Designing a nanobody against phosphoribosyl-ATP pyrophosphatase

The target is phosphoribosyl-ATP pyrophosphatase from Myxococcia, or possibly one domain of it: MNRNMEILDRLYEIITARRDERPSGSYVVSLLDGGWDEMAAKVREEAEEVAQAARDEGDDALAHEVADLLFHVWVMMVSRGVPPSAVFAKLEERFGVGGLEEKASRTGEPSQARGQSRSD

The starting binder is a nanobody of 124 residues: EVQLLESGGGEVQPGGSLRLSCAASGFILKLSAMSWYRQAPGKQREWVSTILHDGSTKYAESVKGRFTISRDNAKNTLYLQMSSLRAEDTAVYYCAKLRPYGFWSTDPGYPSYWGQGTLVTVKP

A model of the two together, with the target as the first chain:
């Protein structure tokens, strides 16, 4: 498993802990107590920030806005109990050929068995 | 799209009161840290007050006890109630939406969006 996936699992765990512990002043708790309409509105706000950054701002600003969007989406997922692995599985299904299939087939050929044979 | 529109400025006598409003659109105001700043002619813009998402408030020493920041979440509007006004309070007042430095921080962050400002003049 790629260490970048581990940070998304860690994000989920931290948000879950804040939901359960409800520390004073927690922004996560404020989002959850605001309900679905407010959580959804916040996700739309952050998505608009991503679009604006992609069009008009630098690389660091875009990465910042994407991280903000992911955070707010993860709050909704924690609220529903949907784990990050469910999302990763959906992405793997859409690609059809993950690193696992590429690993199994790569040693044989210069063609495009699955996996992205980047050769090199 | 984020928009901030200040109103409520005007001329007032020393010791008088004004209430400034900042109508916000394009975001949920109560989920953001919001601030008032002011800029007197020839001076740098200075921080006046902040309200955090949890409703806690902070004030610059020069206005503490005289100004009150508040918000109406149903109207998506930020307020600054100013009383005991003095000549040195003459400035253009701006509201600002803050962007946090991090998701877990209690630090209110830094201004990312500004309104156009509203002029407060305290007469001599």
């Amino acid at each position: 498993m790629n260490r970048n996936m581990e940070i998304l699992d860690r994000l989920y765990e931290i948000i879950t802990a804040r939901r359960d512990e409800r520390p004073s002043g927690s922004y996560v708790v404020s989002l959850l107590d605001g309900g679905w309409d407010e959580m959804a509105a916040k996700v739309r706000e952050e998505a608009e920030e991503v679009a604006q950054a992609a069009r008009d701002e630098g690389d660091d600003a875009l990465a910042h806005e994407v991280a903000d969007l992911l955070f707010h989406v993860w709050v909704m997922m924690v609220s529903r109990g949907v784990p990050p692995s469910a999302v990763f599985a959906k992405l793997e299904e859409r690609f059809g050929v993950g690193g696992l299939e590429e690993k199994a087939s790569r040693t044989g050929e210069p063609s495009q068995a699955r996996g992205q044979s980047r050769s090199d | 799209e984020v928009q901030l529109l200040e109103s409520g400025g005007g001329e007032v006598q020393p010791g008088g009161s004004l209430r400034l409003s900042c109508a916000a659109s394009g975001f949920i105001l109560k989920l953001s840290a919001m601030s008032w700043y002011r800029q007197a002619p020839g001076k740098q813009r200075e921080w006046v007050s902040t309200i955090l998402h949890d409703g806690s408030t902070k004030y610059a020493e020069s206005v503490k006890g005289r100004f009150t920041i508040s918000r109406d979440n149903a109207k998506n509007t930020l307020y600054l109630q100013m009383s005991s006004l003095r000549a040195e309070d003459t400035a253009v007042y701006y509201c600002a939406k803050l962007r946090p430095y991090g998701f877990w921080s209690t630090d209110p962050g830094y201004p990312s969006y500004w309104g156009q400002g509203t002029l407060v003049t305290v007469k001599p």

The site is mostly helical. It includes a nonpolar patch around target Leu11, Ile14 and Phe71, a loop leading through Gly25 to Tyr27, and many acidic residues, among them Glu38, Glu45, Glu49, Glu65 and Asp68. The nanobody meets it with its three binding loops, CDR1, CDR2 and CDR3. Numbering runs sequentially along each chain.

All structures and binding outcomes here are computed predictions, not measurements. Each design is made from and compared with the baseline, the best design so far.

Is predicted binding increased, decreased or unchanged by swapping phenylalanine 27 to arginine and leucine 31 to tyrosine in CDR1? Decreased. In the baseline, binder Phe27 lies against target Glu45, and binder Leu31 touches the target's Tyr27, Ser30 and Leu31. The variant cannot be placed reliably, so its contacts are unknown and neither swap can be blamed alone. The starting design remains the baseline.

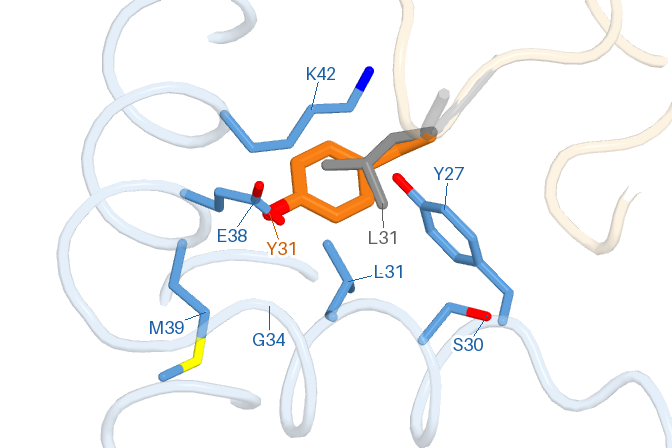
Leucine 31 to tyrosine is overlaid on the earlier pose near target Tyr27, Ser30 and Leu31, with the old side chain gray, the new one orange and target residues blue. These views use one predicted model apiece and draw its polar contacts as dashes; the text goes by what most predictions agree on, which may be fewer bonds.

Can proline 100 to methionine with phenylalanine 103 to tryptophan, both in CDR3, be regarded as beneficial? Yes, the pair is predicted to help. Binder Pro100 only grazes target His64, whereas Met100 rests on target Tyr27. Binder Phe103 touches target Asp68 and Phe71; Trp103 keeps Phe71, reaches Leu11 and Ala67, and hydrogen bonds to Asp68. Its larger ring and NH donor plausibly suit a nonpolar patch bordered by an acid, though the swaps are not separated.

Elsewhere, binder Trp104 gains target Ile15 and Val28, and binder Arg99 forms a salt bridge with target Glu57. Binder Leu31 and Asp54 lose their packing against target Tyr27 and Gly25, respectively. Both swaps enter the baseline.

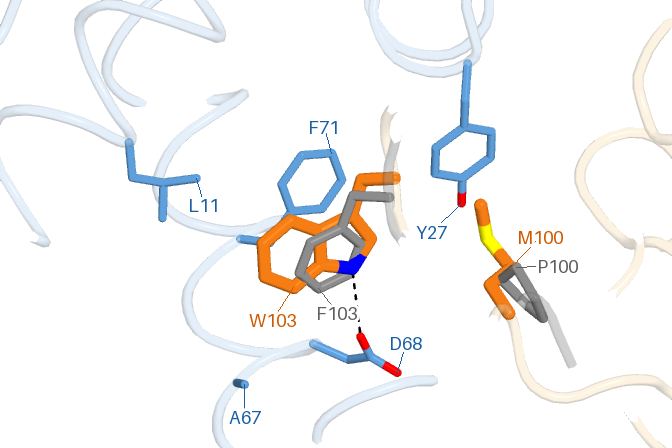
Proline 100 to methionine and phenylalanine 103 to tryptophan are shown with target Leu11, Tyr27, Ala67, Asp68 and Phe71.

How would lysine 30 to valine in CDR1 change engagement with the target? It is predicted to weaken engagement. Binder Lys30 lies along target Glu38 and forms a salt bridge with it. The variant has no dependable pose, but short, uncharged valine cannot make that bridge, which is a likely reason. Lys30 stays.

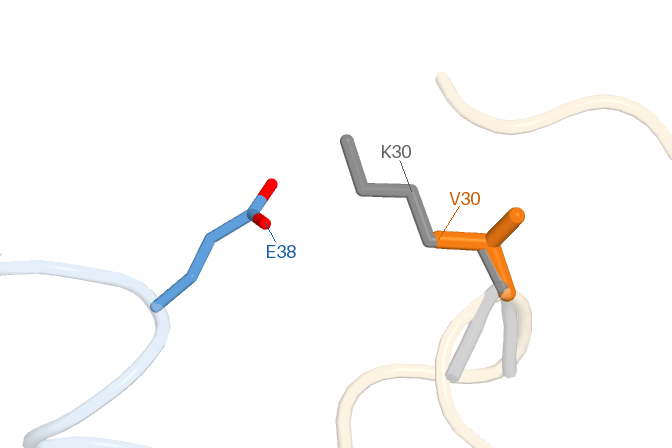
Lysine 30 to valine is shown beside target Glu38.

True or false: with histidine 53 to valine in CDR2 and tryptophan 103 to phenylalanine, the design no longer binds as well as the baseline? True, it is predicted to bind less well. Binder Val53 still touches target Tyr27 but lacks histidine's hydrogen bond to the backbone of target Gly25. Binder Phe103 touches target Asp68 and Phe71, giving up Leu11, Ala67 and the hydrogen bond to Asp68.

Binder Trp104 also loses target Leu11 and Ile15. A new backbone hydrogen bond from binder Met100 to target His64 apparently cannot offset these losses, and neither swap is kept.

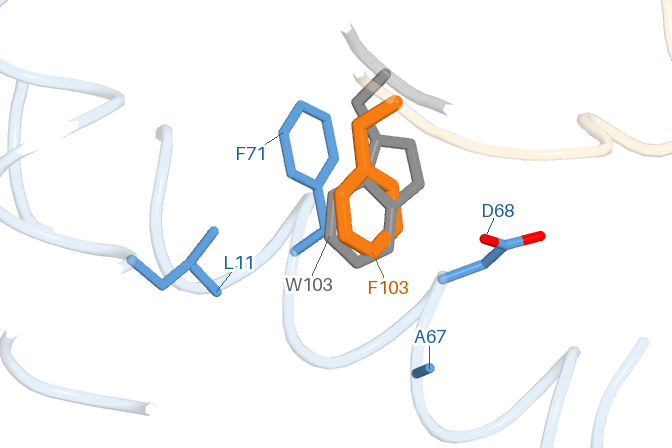
Tryptophan 103 to phenylalanine is shown with target Leu11, Ala67, Asp68 and Phe71.

Does isoleucine 28 to lysine in CDR1 represent an improvement? No, it is a predicted regression. Binder Ile28 fits against target Glu38 and Ala41 and makes a backbone hydrogen bond to Glu45, while Lys28 merely brushes the glutamates. A positive charge looks attractive among acids, but close packing seems to matter more here. Ile28 stays.

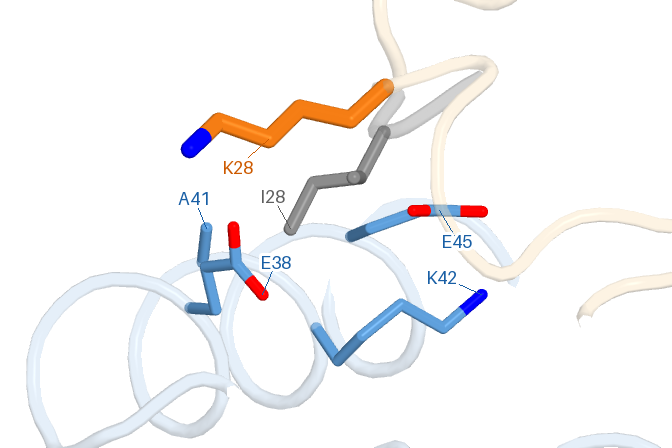
Isoleucine 28 to lysine is shown with target Glu38, Ala41, Lys42 and Glu45.

If we swap histidine 53 to proline and tryptophan 103 to phenylalanine, does the binder hold on any differently? Yes, its predicted hold is weaker. Binder Pro53 keeps target Tyr27 but cannot donate a hydrogen bond to Gly25, and binder Phe103 retains only target Phe71.

Binder Met100 loses target Tyr27, and binder Trp104 loses target Ile15 and Val28, although binder Asp54 and Arg99 gain packing against target Gly25 and Glu65, respectively. The missing donors and looser nonpolar fit may both contribute. The baseline stands.

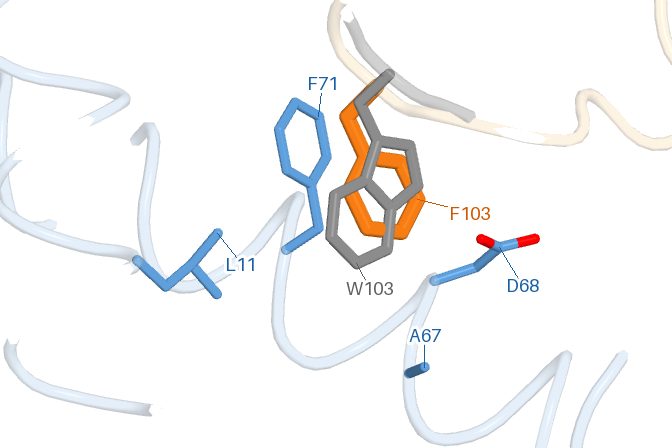
Tryptophan 103 to phenylalanine appears among target Leu11, Ala67, Asp68 and Phe71.

Is predicted binding increased, decreased or unchanged by histidine 53 to valine with tryptophan 103 to serine? Decreased, and no reliable pose emerges. Valine cannot replace the hydrogen bond to target Gly25, and serine is probably too small to span target Leu11, Ala67 and Phe71 as tryptophan does. Either could matter, and both swaps are dropped.

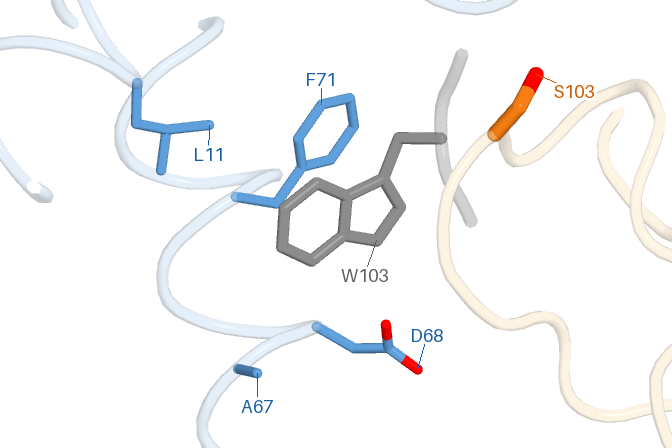
Tryptophan 103 to serine is shown with target Leu11, Ala67, Asp68 and Phe71.

Can phenylalanine 27 to asparagine be regarded as beneficial? No, it is predicted to be detrimental. Binder Phe27 offers target Glu45 a broad, nonpolar face that a small amide probably cannot match. The variant's placement is too uncertain to show new contacts. Phe27 stays.

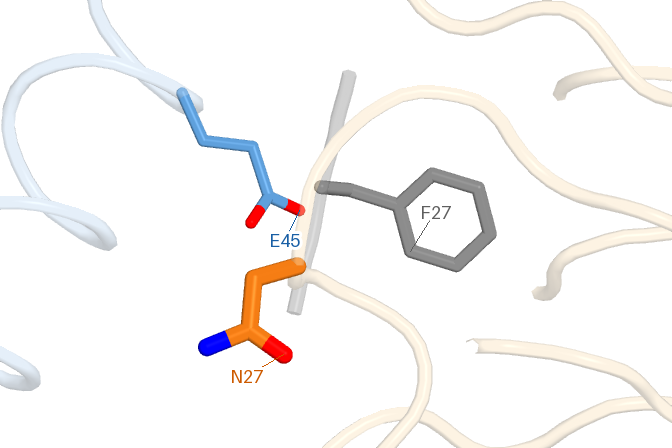
Phenylalanine 27 to asparagine is overlaid on the earlier pose beside target Glu45.

How would leucine 52 to threonine in CDR2 with tryptophan 104 to phenylalanine in CDR3 change engagement? The pair strengthens predicted engagement. Binder position 52 makes no lasting target contact before or after. Binder Phe104 touches the same target residues as tryptophan: Leu11, Ile14, Ile15, Arg18, Val28 and Phe71.

Binder Arg99 loses its bridge to target Glu57, and binder Tyr113 loses a hydrogen bond to target Gln52. The smaller ring may sit more comfortably, but the contacts do not explain the gain or assign it to either swap. Both join the baseline.

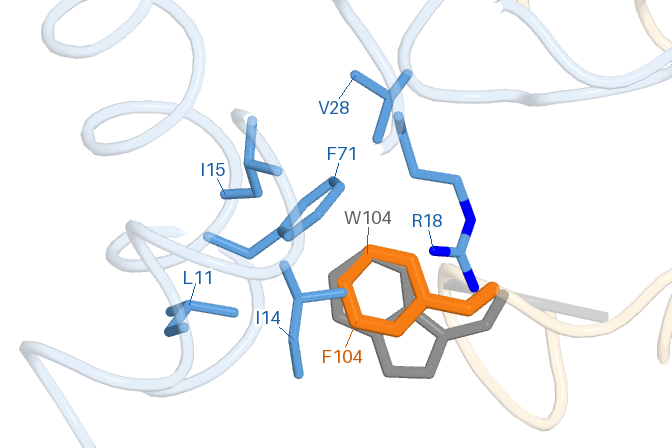
Tryptophan 104 to phenylalanine is shown with target Leu11, Ile14, Ile15, Arg18, Val28 and Phe71.

True or false: with phenylalanine 27 to tyrosine, the design no longer binds as well as the baseline? True, its predicted binding is weaker. The new ring only skims target Glu45, and neighboring binder Ile28 loses contact with target Lys42. Even an added hydroxyl seems enough to disturb how CDR1 sits, so Phe27 is retained.

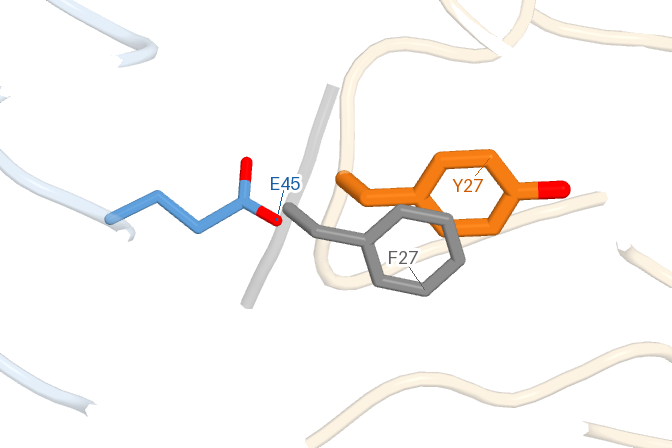
Phenylalanine 27 to tyrosine is shown beside target Glu45.

Does glycine 102 to serine in CDR3 represent an improvement? Yes, a predicted improvement. Neither residue touches the target consistently, but binder Tyr113 gains a hydrogen bond to target Glu49. Serine allows less backbone freedom than glycine and may steady the loop carrying Trp103 and Phe104, though that is an inference. Ser102 enters the baseline.

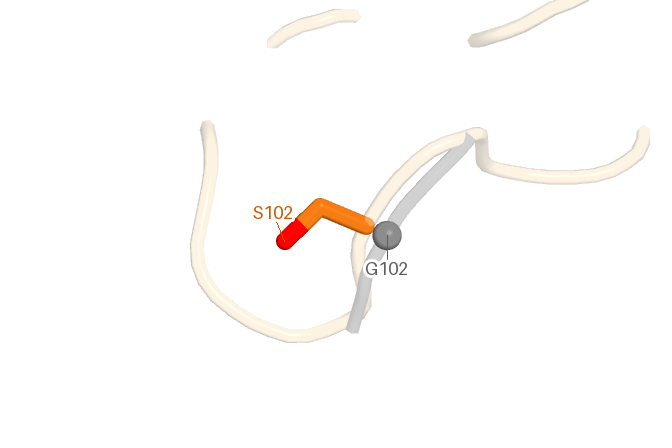
Glycine 102 to serine is shown, with no target residue near enough to draw.

If we swap phenylalanine 104 to leucine, does the binder hold on any differently? Yes, its predicted hold is far weaker. Binder Leu104 keeps target Ile14 and Arg18 and adds a backbone hydrogen bond to Arg18, but loses Leu11, Ile15, Val28 and Phe71. Binder Trp103 also loses target Leu11, and binder Tyr113 its bond to target Glu49. Being nonpolar is apparently insufficient: this pocket seems to need the breadth of an aromatic ring. Phe104 stays.

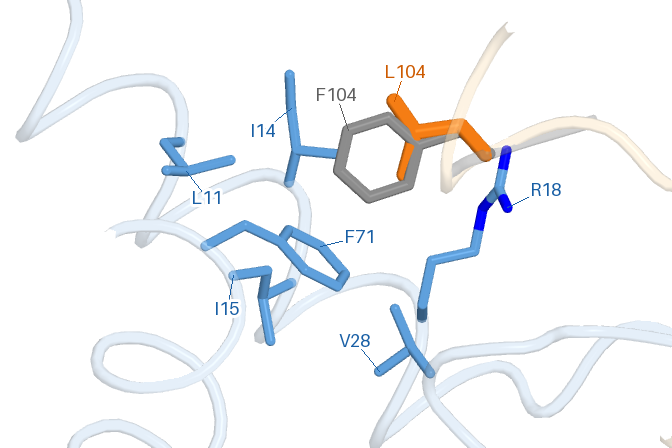
Phenylalanine 104 to leucine is shown with target Leu11, Ile14, Ile15, Arg18, Val28 and Phe71.

Is predicted binding increased, decreased or unchanged by aspartate 54 to asparagine in CDR2 with tyrosine 110 to glycine in CDR3? Greatly decreased. Binder Asn54 settles against target Gly25, which aspartate only grazes, and binder Leu31 regains target Tyr27, while binder Tyr113 loses its bond to target Glu49. Binder position 110 has no consistent target contact in either form.

These changes hardly explain so large a drop. Tyr110 might support the shape of CDR3, but its role is not isolated. Neither swap is kept.

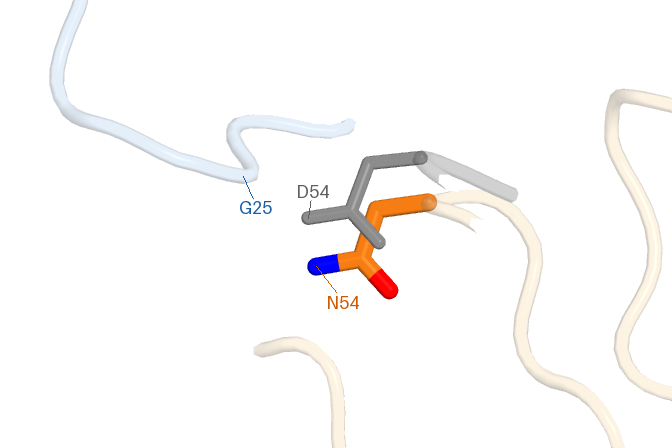
Aspartate 54 to asparagine is shown beside target Gly25.

Can lysine 30 to leucine in CDR1 with lysine 97 to phenylalanine in CDR3 be regarded as beneficial? No, the pair is predicted to be highly detrimental. Binder Lys97 sits near the like charge of target Lys42, so replacing it could ease repulsion, but leucine at binder position 30 cannot form the salt bridge to target Glu38. With no trustworthy pose, each swap's share of the harm is unknown. Both lysines stay.

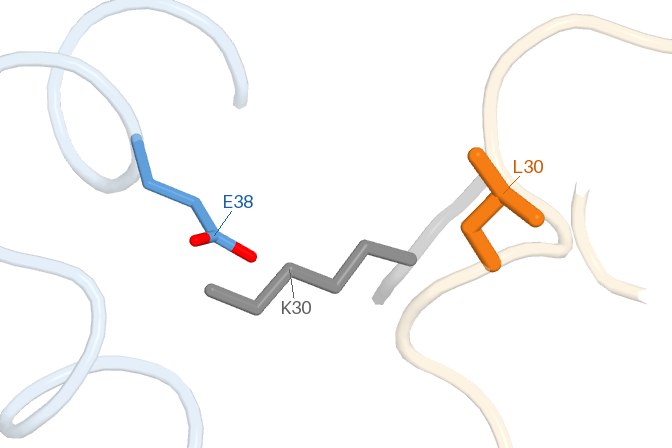
Lysine 30 to leucine is shown beside target Glu38.

How would arginine 99 to lysine with tyrosine 113 to glutamine, both in CDR3, change engagement? Predicted engagement is about the same. Binder Lys99 keeps arginine's contact with target His64 and bridge to Glu65, and adds bridges to Glu49 and Asp68. Binder Gln113 loses tyrosine's hydrogen bond to target Glu49 and finds no stable replacement. Gain and loss may cancel, or both may be minor. The baseline stands.

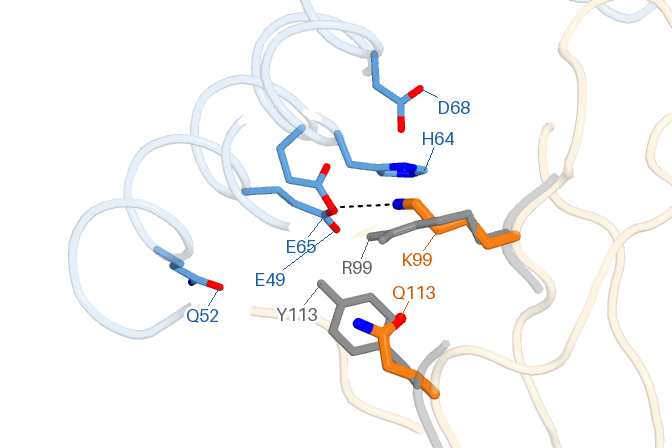
Arginine 99 to lysine and tyrosine 113 to glutamine are shown with target Glu49, Gln52, His64, Glu65 and Asp68.

True or false: with tryptophan 103 to isoleucine, the design no longer binds as well as the baseline? True, it is predicted to bind far less well. Binder Ile103 touches target Tyr27 and Phe71 but loses Leu11, Ala67 and Asp68, including the hydrogen bond. Binder Tyr113 also loses its bond to target Glu49.

New salt bridges from binder Lys97 and Arg99 to target Glu49 and Glu57, respectively, and a backbone hydrogen bond from binder Met100 to target His64 do not compensate. This lone swap isolates the value of Trp103, which probably lies in its reach and its donor. Trp103 stays.

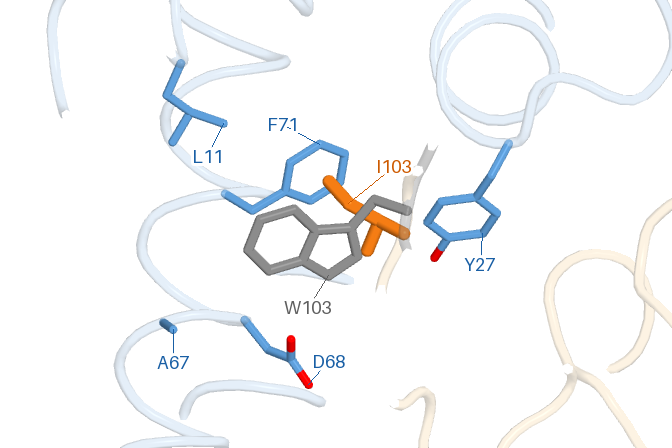
Tryptophan 103 to isoleucine is shown with target Leu11, Tyr27, Ala67, Asp68 and Phe71.

Does tryptophan 103 to phenylalanine with phenylalanine 104 to tryptophan represent an improvement? No, it is a large predicted regression. Binder Trp104 touches the same residues as Phe104. Binder Phe103 keeps target Asp68 and Phe71 and adds Tyr27 and His72, but loses Leu11, Ala67 and the hydrogen bond to Asp68. The loop carries the same rings as before, so their order appears to matter. Neither swap is kept.

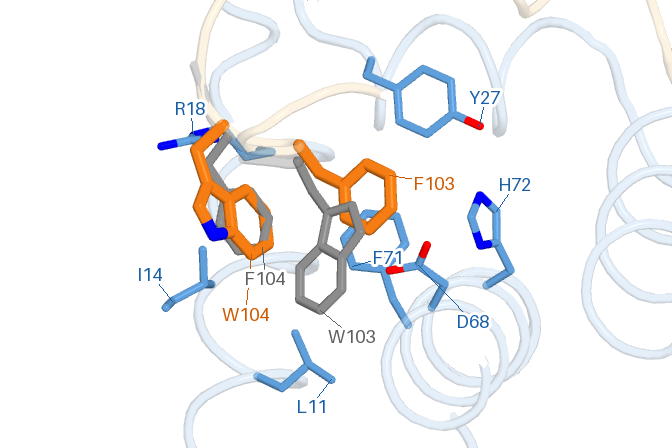
Tryptophan 103 to phenylalanine and phenylalanine 104 to tryptophan are shown with target Leu11, Ile14, Arg18, Tyr27, Asp68, Phe71 and His72.

The best design overall carries Thr52, Met100, Ser102, Trp103 and Phe104. It is predicted to bind far better than the start, with moderate confidence in its modelled interface.

Its sequence is: EVQLLESGGGEVQPGGSLRLSCAASGFILKLSAMSWYRQAPGKQREWVSTITHDGSTKYAESVKGRFTISRDNAKNTLYLQMSSLRAEDTAVYYCAKLRMYSWFSTDPGYPSYWGQGTLVTVKP

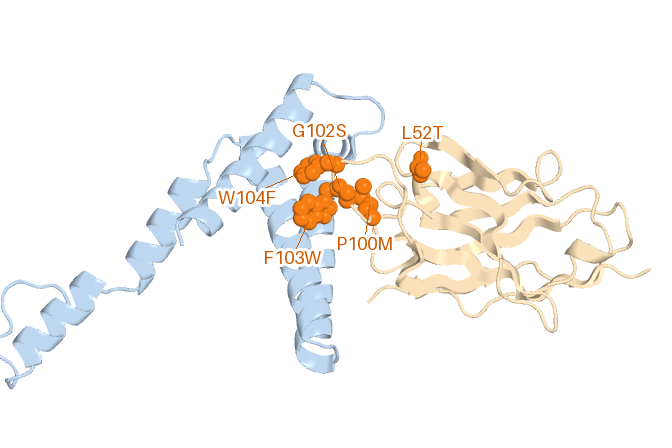
The final complex shows the target in pale blue and the binder in pale orange, with side chains that differ from the start as orange spheres.

Against this target, the predictions favor an aromatic pair in CDR3: tryptophan at 103, to cover target Leu11, Ala67 and Phe71 and hydrogen bond to Asp68, and phenylalanine at 104, to fill the neighboring nonpolar pocket. Around them, the favored binder has a positive side chain at 99 facing target Glu65, Met100 against target Tyr27, and His53 bonded to the backbone of target Gly25. Binder Ser102 seems to help indirectly, while the evidence for positions 52, 53, 99 and 100 comes only from paired swaps.

In CDR1, the predictions favor nonpolar Phe27 and Ile28 against the target helix bearing Glu38 and Glu45, with binder Lys30 supplying a salt bridge. They argue against polar replacements at binder positions 27 and 28, removing the charge at 30, and reversing the rings at 103 and 104 or making either nonaromatic. Although the site is acidic, extra positive charge brings no predicted gain in these designs when it replaces a well-packed side chain.